# Antibody Fv design against an Acidobacteriota DUF465 domain-containing protein

Target, a DUF465 domain-containing protein from an Acidobacteriota bacterium: MDNKYISERVSSIRQEIEELRNLNEKYRAHNEHAVIEKSAHQNRELRLSQIKQELAIMLKGCGLQLPTP

Starting Fv, with heavy (H:) and light (L:) chains each numbered sequentially: VH: QVQLQESGAELVRPGASVKLSCKASGYTSIFNPMNWVKQRPGQGLEWIGNIDPINGEINYNQKFKDKATLTVDKSSNTAYIQLSSPTSEDSAVYYCTRLVYYRDYWGQGTTLTVSA VL: DIQLTQSPALMSASPGEKVTMTCSASSSVSYIYWYQQKPRSSPKPWIYLTSNLASGVPARFSGSGSGTSYSLTISSMEAEDAATYYCQQLNSYPLTFGGGTKLELK

Computed backbone of the complex, before any changes:
Amino acid sequence: MDNKYISERVSSIRQEIEELRNLNEKYRAHNEHAVIEKSAHQNRELRLSQIKQELAIMLKGCGLQLPTP
Amino acid sequence: QVQLQESGAELVRPGASVKLSCKASGYTSIFNPMNWVKQRPGQGLEWIGNIDPINGEINYNQKFKDKATLTVDKSSNTAYIQLSSPTSEDSAVYYCTRLVYYRDYWGQGTTLTVSA
Amino acid sequence: DIQLTQSPALMSASPGEKVTMTCSASSSVSYIYWYQQKPRSSPKPWIYLTSNLASGVPARFSGSGSGTSYSLTISSMEAEDAATYYCQQLNSYPLTFGGGTKLELK
Repeated sequence: MDNKYISERVSSIRQEIEELRNLNEKYRAHNEHAVIEKSAHQNRELRLSQIKQELAIMLKGCGLQLPTP
Repeated sequence: QVQLQESGAELVRPGASVKLSCKASGYTSIFNPMNWVKQRPGQGLEWIGNIDPINGEINYNQKFKDKATLTVDKSSNTAYIQLSSPTSEDSAVYYCTRLVYYRDYWGQGTTLTVSA
Repeated sequence: DIQLTQSPALMSASPGEKVTMTCSASSSVSYIYWYQQKPRSSPKPWIYLTSNLASGVPARFSGSGSGTSYSLTISSMEAEDAATYYCQQLNSYPLTFGGGTKLELK
């Protein structure tokens, strides 16, 4: 895995995290939710967990260090 | 941008099973359930059901439980609705829709005509 | 199941008139969504979360309500507003639409 690939993947991951956070902030701004938004929120939380795990594996394997959120 | 691309118009004979498709694009759309809505000519909107693209969970309107089968293909980001034993009452426009928080996206609709 | 009853089923209004249509739920919901549909076109999202206008919707439209009683109002009718309007609830399965209010230009 070369440094160019890792740099591009990190940039993609940062953008994805920002989009997921924005949607989750909108979700948390209301106490009442449509049933289909509850399902989507759960799926977004799972994706955030997967991305964090991917970063951890990538950093361990390549020795790159990323800022923690 | 979220986009929903539905398959083209279909003309089928009664009893000939038919499968309609809805291809989704756009990052945030992959987490939201895909809904299917039926509209007969000159009639109102009926929710058929939805399918969760991540875990495959399906919710059907009981009226359509024995008529419609919802599936999803994760690799192509495409949702499907299969209609069993079509009759003239199944002649309608079928929409796929997806709500991404406060933005509601609709496909252009697929016209199904079940000939006599 | 939560039934949505829209009233009236059919109405007409002259340009400049105030228009109000209603959506009544058989049990309490948190929000109502509204759609505009013109002949031979797909429904367009119009109002979301009861009172927020979808992108491109003219400011003369408004939505209000809570619990079981909701309304869509046009402050001053314009010819382009002639359409059928549907309400929808997303509070519980099965998701349901109202029967629609057809608004005609007088």

All structures and outcomes here come from comparing computational predictions, and none is measured.

## 1. H:Thr28 and H:Leu99

Aspartate in place of H:Thr28 and proline in place of H:Leu99 give a predicted gain over the starting design. H:Pro99 keeps leucine's contact with target Ile36, while H:Asp28 only grazes Leu23. H:Tyr101 and L:Leu49 now reach target His30, and H:Pro33 meets Ser39, although H:Asp52 loses its hydrogen bond to that serine. Proline may reshape CDR-H3 helpfully, but neither substitution is tested alone. This mutant becomes the baseline.

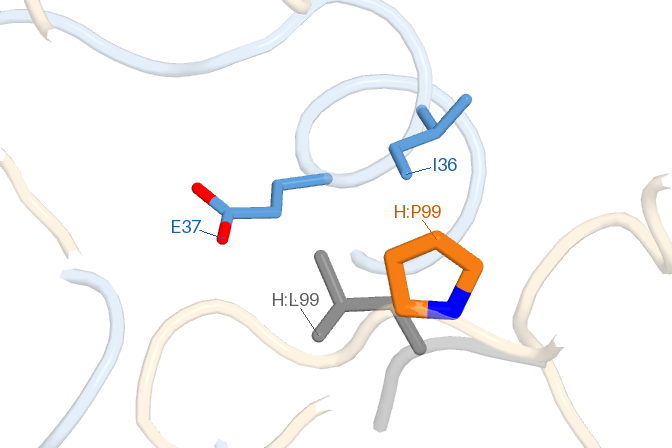
Proline in place of H:Leu99 near target Ile36 and Glu37, with the old side chain gray, the new one orange and target residues blue. Throughout, dashed lines are the polar contacts of just the one model drawn; the text goes by what most predictions agree on, which may be fewer bonds.

## 2. H:Asn32 and L:Leu49

With valine in place of H:Asn32 and phenylalanine in place of L:Leu49, predicted affinity rises. Valine offers target Ala40 a nonpolar partner. The phenylalanine ring keeps the contact with target His30 and extends to Glu32, while L:Tyr31 gains hydrogen bonds to the backbone of His33 and Ala34. A closer fit along this target loop plausibly contributes. Both substitutions join the baseline.

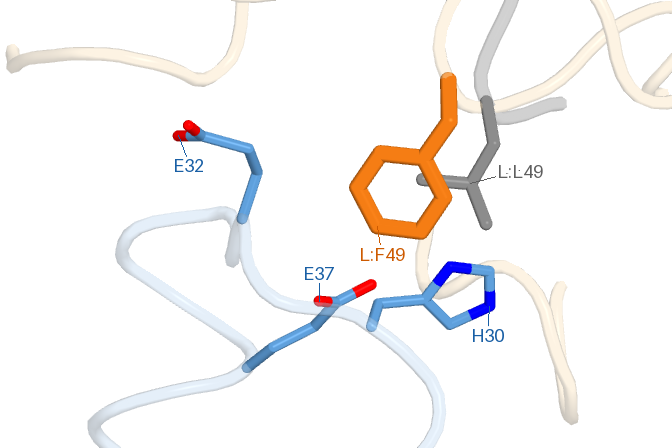
Phenylalanine in place of L:Leu49, with target His30, Glu32 and Glu37.

## 3. H:Asp52 and H:Tyr101

Leucine in place of H:Asp52 and serine in place of H:Tyr101 cause a large predicted loss. In the baseline, the aspartate hydrogen-bonds to target Asn43, and the tyrosine lies against Lys26, His30 and Glu37. Leucine cannot form that bond and serine is much smaller than tyrosine, but the mutant's binding mode is too uncertain to show what happens.

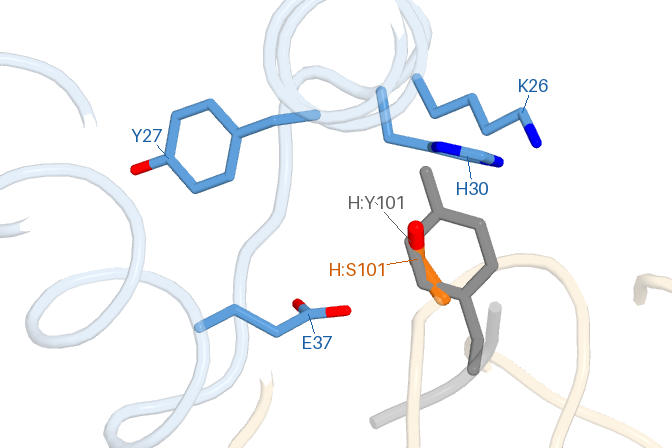
Serine in place of H:Tyr101, with target Lys26, Tyr27, His30 and Glu37.

## 4. H:Phe31 and L:Leu90

The mutant with isoleucine in place of H:Phe31 and tryptophan in place of L:Leu90 is a far poorer predicted binder. The baseline's phenylalanine rests among target Leu20, Asn43, Arg44 and Arg47, and its leucine sits against Ala34. Losing the ring or crowding the target loop could each be responsible, and no reliable complex emerges to separate them.

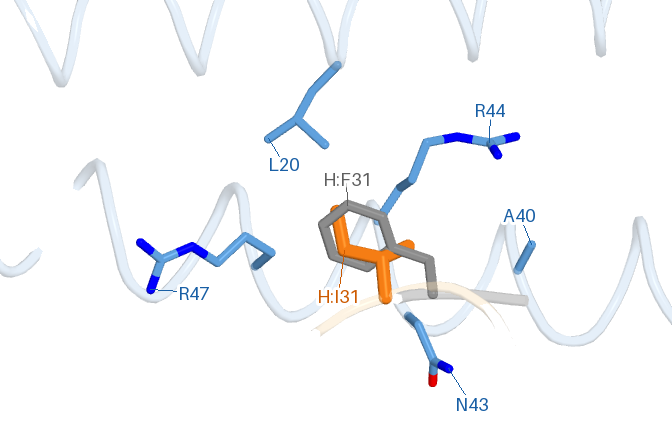
Isoleucine in place of H:Phe31, with target Leu20, Asn43, Arg44 and Arg47.

## 5. H:Ile54, H:Arg103 and L:Leu90

Valine in place of H:Ile54, glutamate in place of H:Arg103 and asparagine in place of L:Leu90 together outperform the baseline in silico. The contacts do not explain why. Valine still meets target Asn43, and asparagine preserves both the Ala34 contact and the main-chain hydrogen bond with Val35. Neither residue at H:103 touches the target consistently. All three substitutions are carried forward.

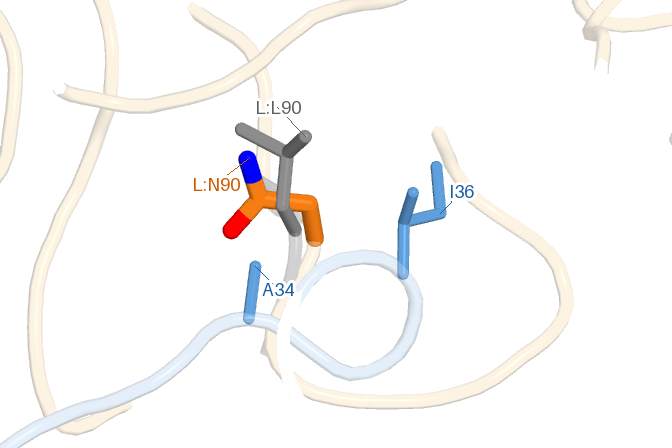
Asparagine in place of L:Leu90, beside target Ala34 and Ile36.

## 6. H:Tyr27, H:Tyr102 and L:Asn91

Predicted affinity falls with leucine in place of both H:Tyr27 and H:Tyr102, and alanine in place of L:Asn91. H:Tyr27 lies along target Glu16, Glu19, Leu20 and Leu23 and hydrogen-bonds to Glu16, whereas leucine reaches only Glu19. H:Leu102 trades target Leu23 and Lys26 for His30, and hydrogen bonds from H:Tyr101 and L:Tyr33 to Glu37 disappear. L:91 stays peripheral, so the missing rings are the likelier cause.

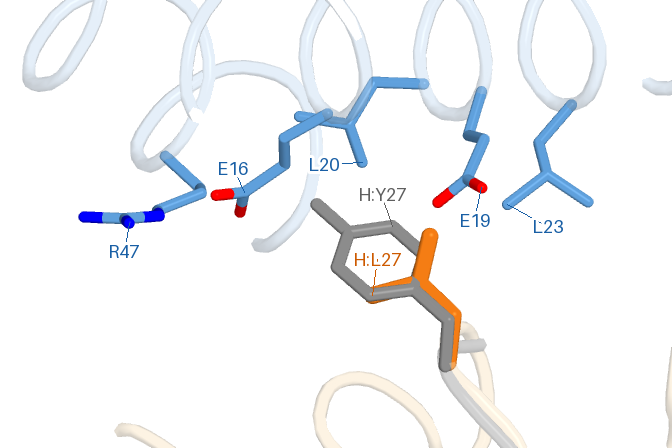
Leucine in place of H:Tyr27, with target Glu16, Glu19, Leu20 and Leu23.

## 7. H:Tyr27 and H:Asp52

Lysine in place of H:Tyr27, with leucine in place of H:Asp52, underperforms in silico. Although target Glu16 and Glu19 offer complementary charge, the lysine finds no lasting contact. Leucine touches target Ser39 and Asn43 without aspartate's hydrogen bond. H:Phe31 leaves Asn43 and picks up Glu16 and Glu19, suggesting that the binder slips along the target.

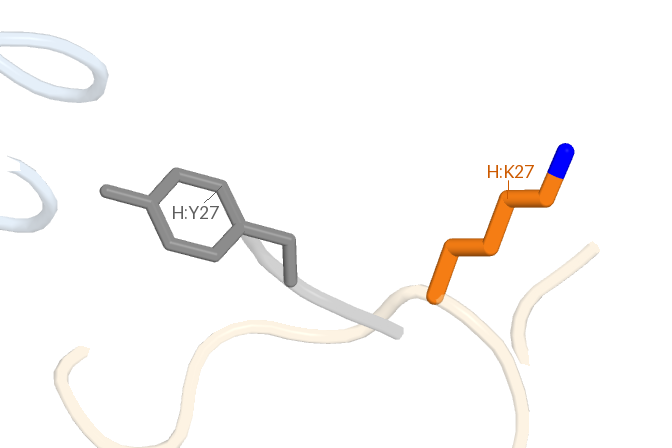
Lysine in place of H:Tyr27, with the old binder laid onto the new pose and no target residue close enough to draw.

## 8. H:Tyr27 and L:Tyr93

Serine in place of H:Tyr27 and tryptophan in place of L:Tyr93 bring a steep predicted loss. Serine merely brushes target Glu19, leaving the rest of tyrosine's helical patch uncovered. Tryptophan keeps target Val35 and adds Ile36, so the visible damage is at H:27, though a cost from the larger ring remains possible.

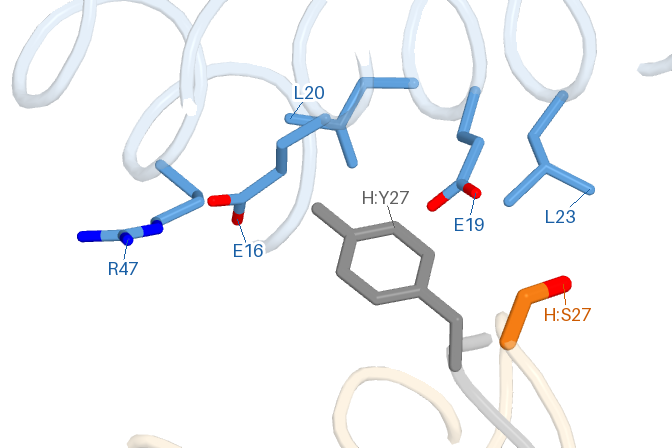
Serine in place of H:Tyr27, with target Glu16, Glu19, Leu20 and Leu23.

## 9. H:Val32 and L:Phe49

Serine in place of H:Val32 and leucine in place of L:Phe49 make a poorer predicted binder. Serine hardly engages target Ala40, and leucine keeps His30 and Glu32 but loses His33. H:Tyr101 leaves His30 for target Leu23 and Arg44. As in mutant 2, the valine and phenylalanine pair is favored, probably for its fuller packing.

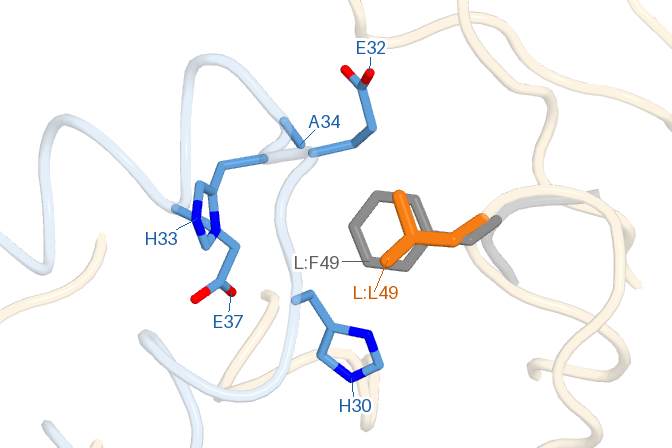
Leucine in place of L:Phe49, with target His30, Glu32 and His33.

## 10. H:Tyr27 and H:Tyr101

Phenylalanine in place of H:Tyr27 and histidine in place of H:Tyr101 leave predicted affinity about level. Phenylalanine covers the same helical patch without the hydrogen bond to target Glu16, suggesting that the ring matters more than the hydroxyl. Histidine gives up some packing but keeps target His30 and the bond to the Lys26 backbone, and adds a side-chain hydrogen bond to Glu37. The baseline keeps both tyrosines.

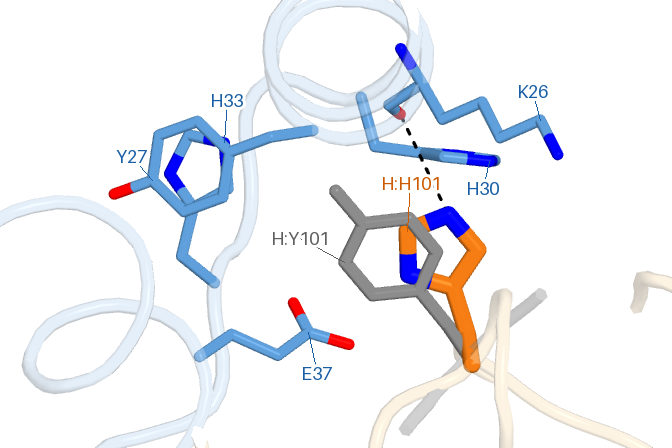
Histidine in place of H:Tyr101, with target Lys26, Tyr27, His30 and Glu37.

## 11. H:Phe31, H:Pro99 and H:Tyr102

Predicted affinity falls sharply with leucine in place of H:Phe31, lysine in place of H:Pro99 and arginine in place of H:Tyr102. The mutant has no dependable modelled pose. Lysine puts charge where proline meets hydrophobic target Ile36, and arginine replaces a ring lying against Leu23 and the positively charged Lys26. Either could compound the loss of H:Phe31.

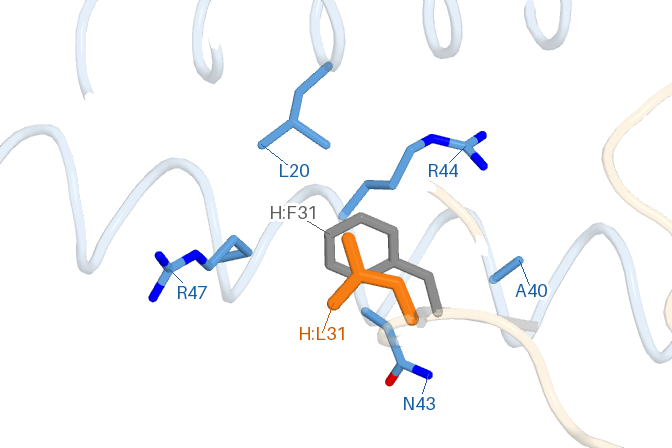
Leucine in place of H:Phe31, with target Leu20, Asn43, Arg44 and Arg47.

## 12. H:Val32 and L:Leu95

The mutant carrying tyrosine in place of H:Val32 and glutamine in place of L:Leu95 underperforms badly in silico. Tyrosine reaches beyond target Ala40 to Ile36 and hydrogen-bonds to Glu37. However, L:Tyr33 loses its own bond to Glu37 and H:Tyr101 loses His30, so the bulky ring may displace its neighbors. L:95 makes only marginal contact before and after.

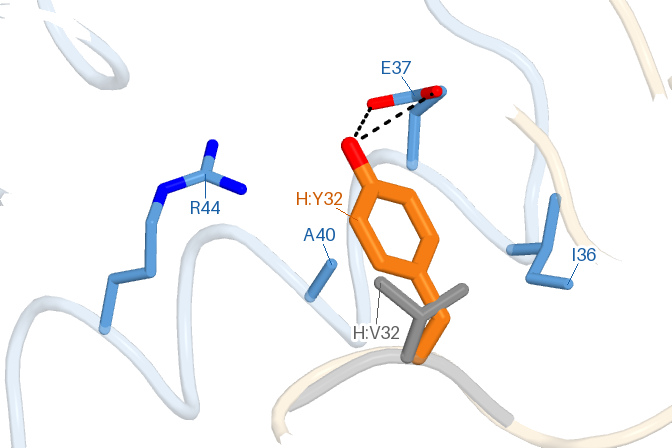
Tyrosine in place of H:Val32, with target Ile36, Glu37 and Ala40.

## 13. H:Tyr27 and H:Val32

Isoleucine in place of H:Tyr27 and leucine in place of H:Val32 give a predicted loss. Isoleucine retains only target Leu23, so hydrophobicity alone seems insufficient at H:27. Leucine still meets Ala40, but H:Tyr101 and L:Tyr33 lose their hydrogen bonds to target Glu37. New packing by H:Phe31, H:Val100 and H:Tyr102 does not compensate.

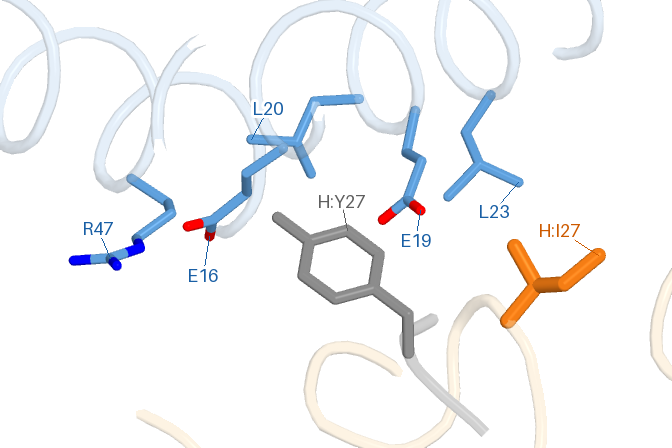
Isoleucine in place of H:Tyr27, with target Glu16, Glu19, Leu20 and Leu23.

## 14. H:Asp52 and H:Tyr101

With glutamine in place of H:Asp52 and lysine in place of H:Tyr101, the mutant is a much poorer predicted binder. Glutamine hydrogen-bonds to target Ser39 instead of Asn43, and H:Phe31 also loses its bond to Asn43. Lysine touches only the like-charged target Lys26, abandoning Tyr27, His30 and Glu37. Alongside the serine and histidine mutants, this suggests that H:101 prefers a ring, although serine and lysine each come with a change at H:52.

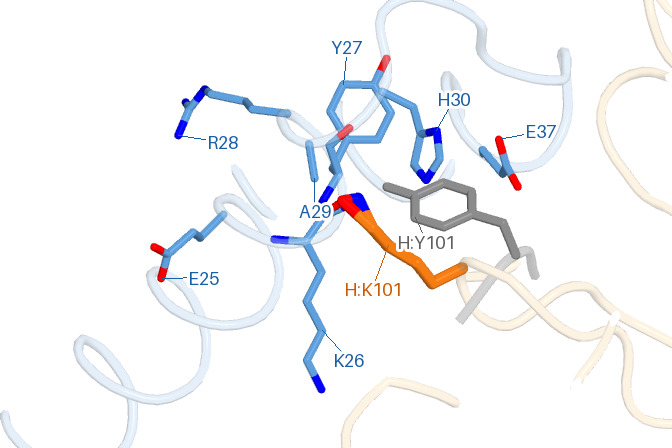
Lysine in place of H:Tyr101, with target Lys26, Tyr27, His30 and Glu37.

## 15. H:Phe31 and H:Val54

Leucine in place of H:Phe31 and isoleucine in place of H:Val54 lower predicted affinity. Leucine holds target Asn43, Arg44 and Arg47 but no longer reaches Leu20, while H:Tyr27 and H:Asp28 lose Glu19 and Leu23, respectively. The bond from L:Tyr33 to Glu37 also goes. Isoleucine still meets Asn43, which points toward H:31, though this also reverses part of mutant 5.

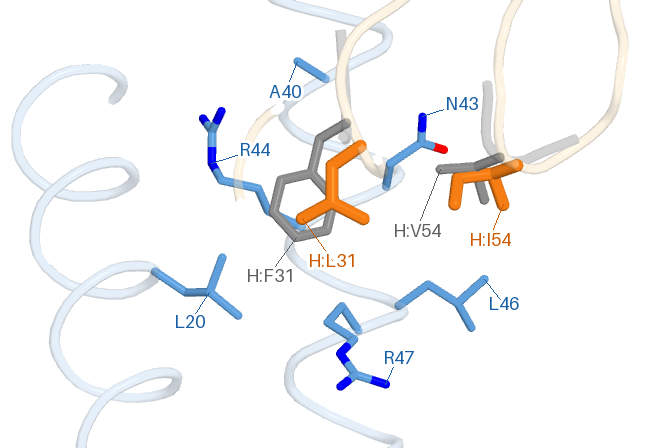
Leucine in place of H:Phe31 and isoleucine in place of H:Val54, with target Leu20, Asn43, Arg44 and Arg47.

## 16. H:Tyr27 and H:Val54

Phenylalanine in place of H:Tyr27 and leucine in place of H:Val54 perform on a par with the baseline in silico. The ring again preserves tyrosine's packing without the bond to target Glu16, and leucine meets Asn43 as valine does. Neither substitution is carried forward.

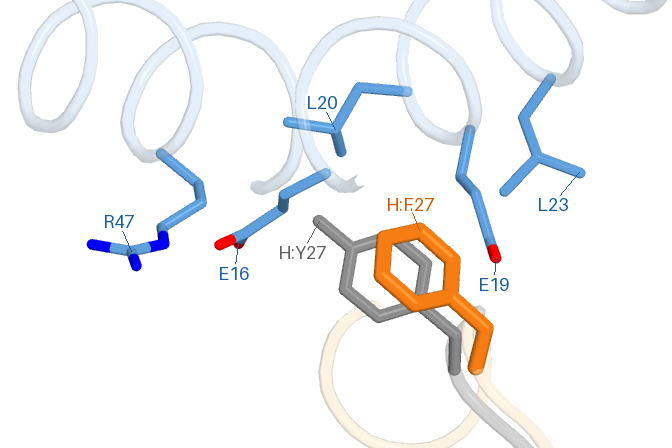
Phenylalanine in place of H:Tyr27, with target Glu16, Glu19, Leu20 and Leu23.

## The resulting design

Mutant 5 is the best overall, carrying H:Asp28, H:Val32, H:Val54, H:Pro99, H:Glu103, L:Phe49 and L:Asn90. It is a far better predicted binder than the starting design, with moderate confidence in the modelled interface.

Final Fv: VH: QVQLQESGAELVRPGASVKLSCKASGYDSIFVPMNWVKQRPGQGLEWIGNIDPVNGEINYNQKFKDKATLTVDKSSNTAYIQLSSPTSEDSAVYYCTRPVYYEDYWGQGTTLTVSA VL: DIQLTQSPALMSASPGEKVTMTCSASSSVSYIYWYQQKPRSSPKPWIYFTSNLASGVPARFSGSGSGTSYSLTISSMEAEDAATYYCQQNNSYPLTFGGGTKLELK

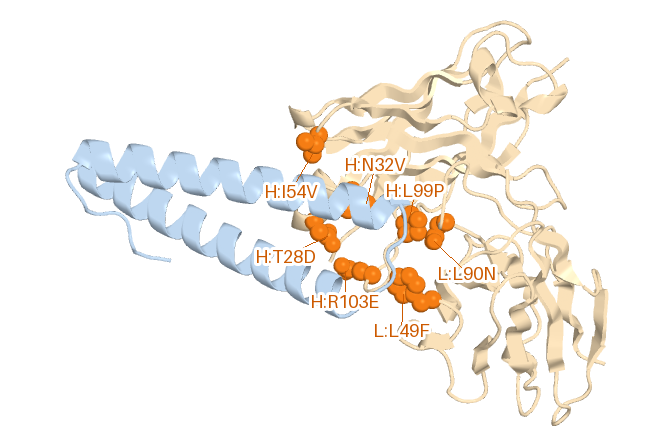
The final complex, with the target pale blue, the binder pale orange and side chains that differ from the start as orange spheres.

## What this target wants

Every mutant combines substitutions, so preferences at single positions are inferences. The predictions chiefly favor three aromatic anchors. Tyrosine or phenylalanine at H:27 covers the target helix from Glu16 to Leu23. Phenylalanine at H:31 spans target Leu20, Asn43, Arg44 and Arg47. Tyrosine or histidine at H:101 links target Lys26, His30 and Glu37.

Around them, the predictions favor compact valine at H:32 against target Ala40, aspartate at H:52 bonding to Asn43, proline at H:99 against Ile36, and tyrosine at H:102 against Leu23 and Lys26. Valine or leucine suits H:54. On the light chain, L:Phe49 and L:Tyr31 cover the target loop from His30 to Ala34, L:Asn90 pairs with the Val35 backbone, and L:Tyr33 bonds to Glu37.

The predictions disfavor trading the anchor rings for aliphatic, small or positively charged side chains, enlarging H:32, and disrupting the hydrogen bonds to target Glu37 and Asn43.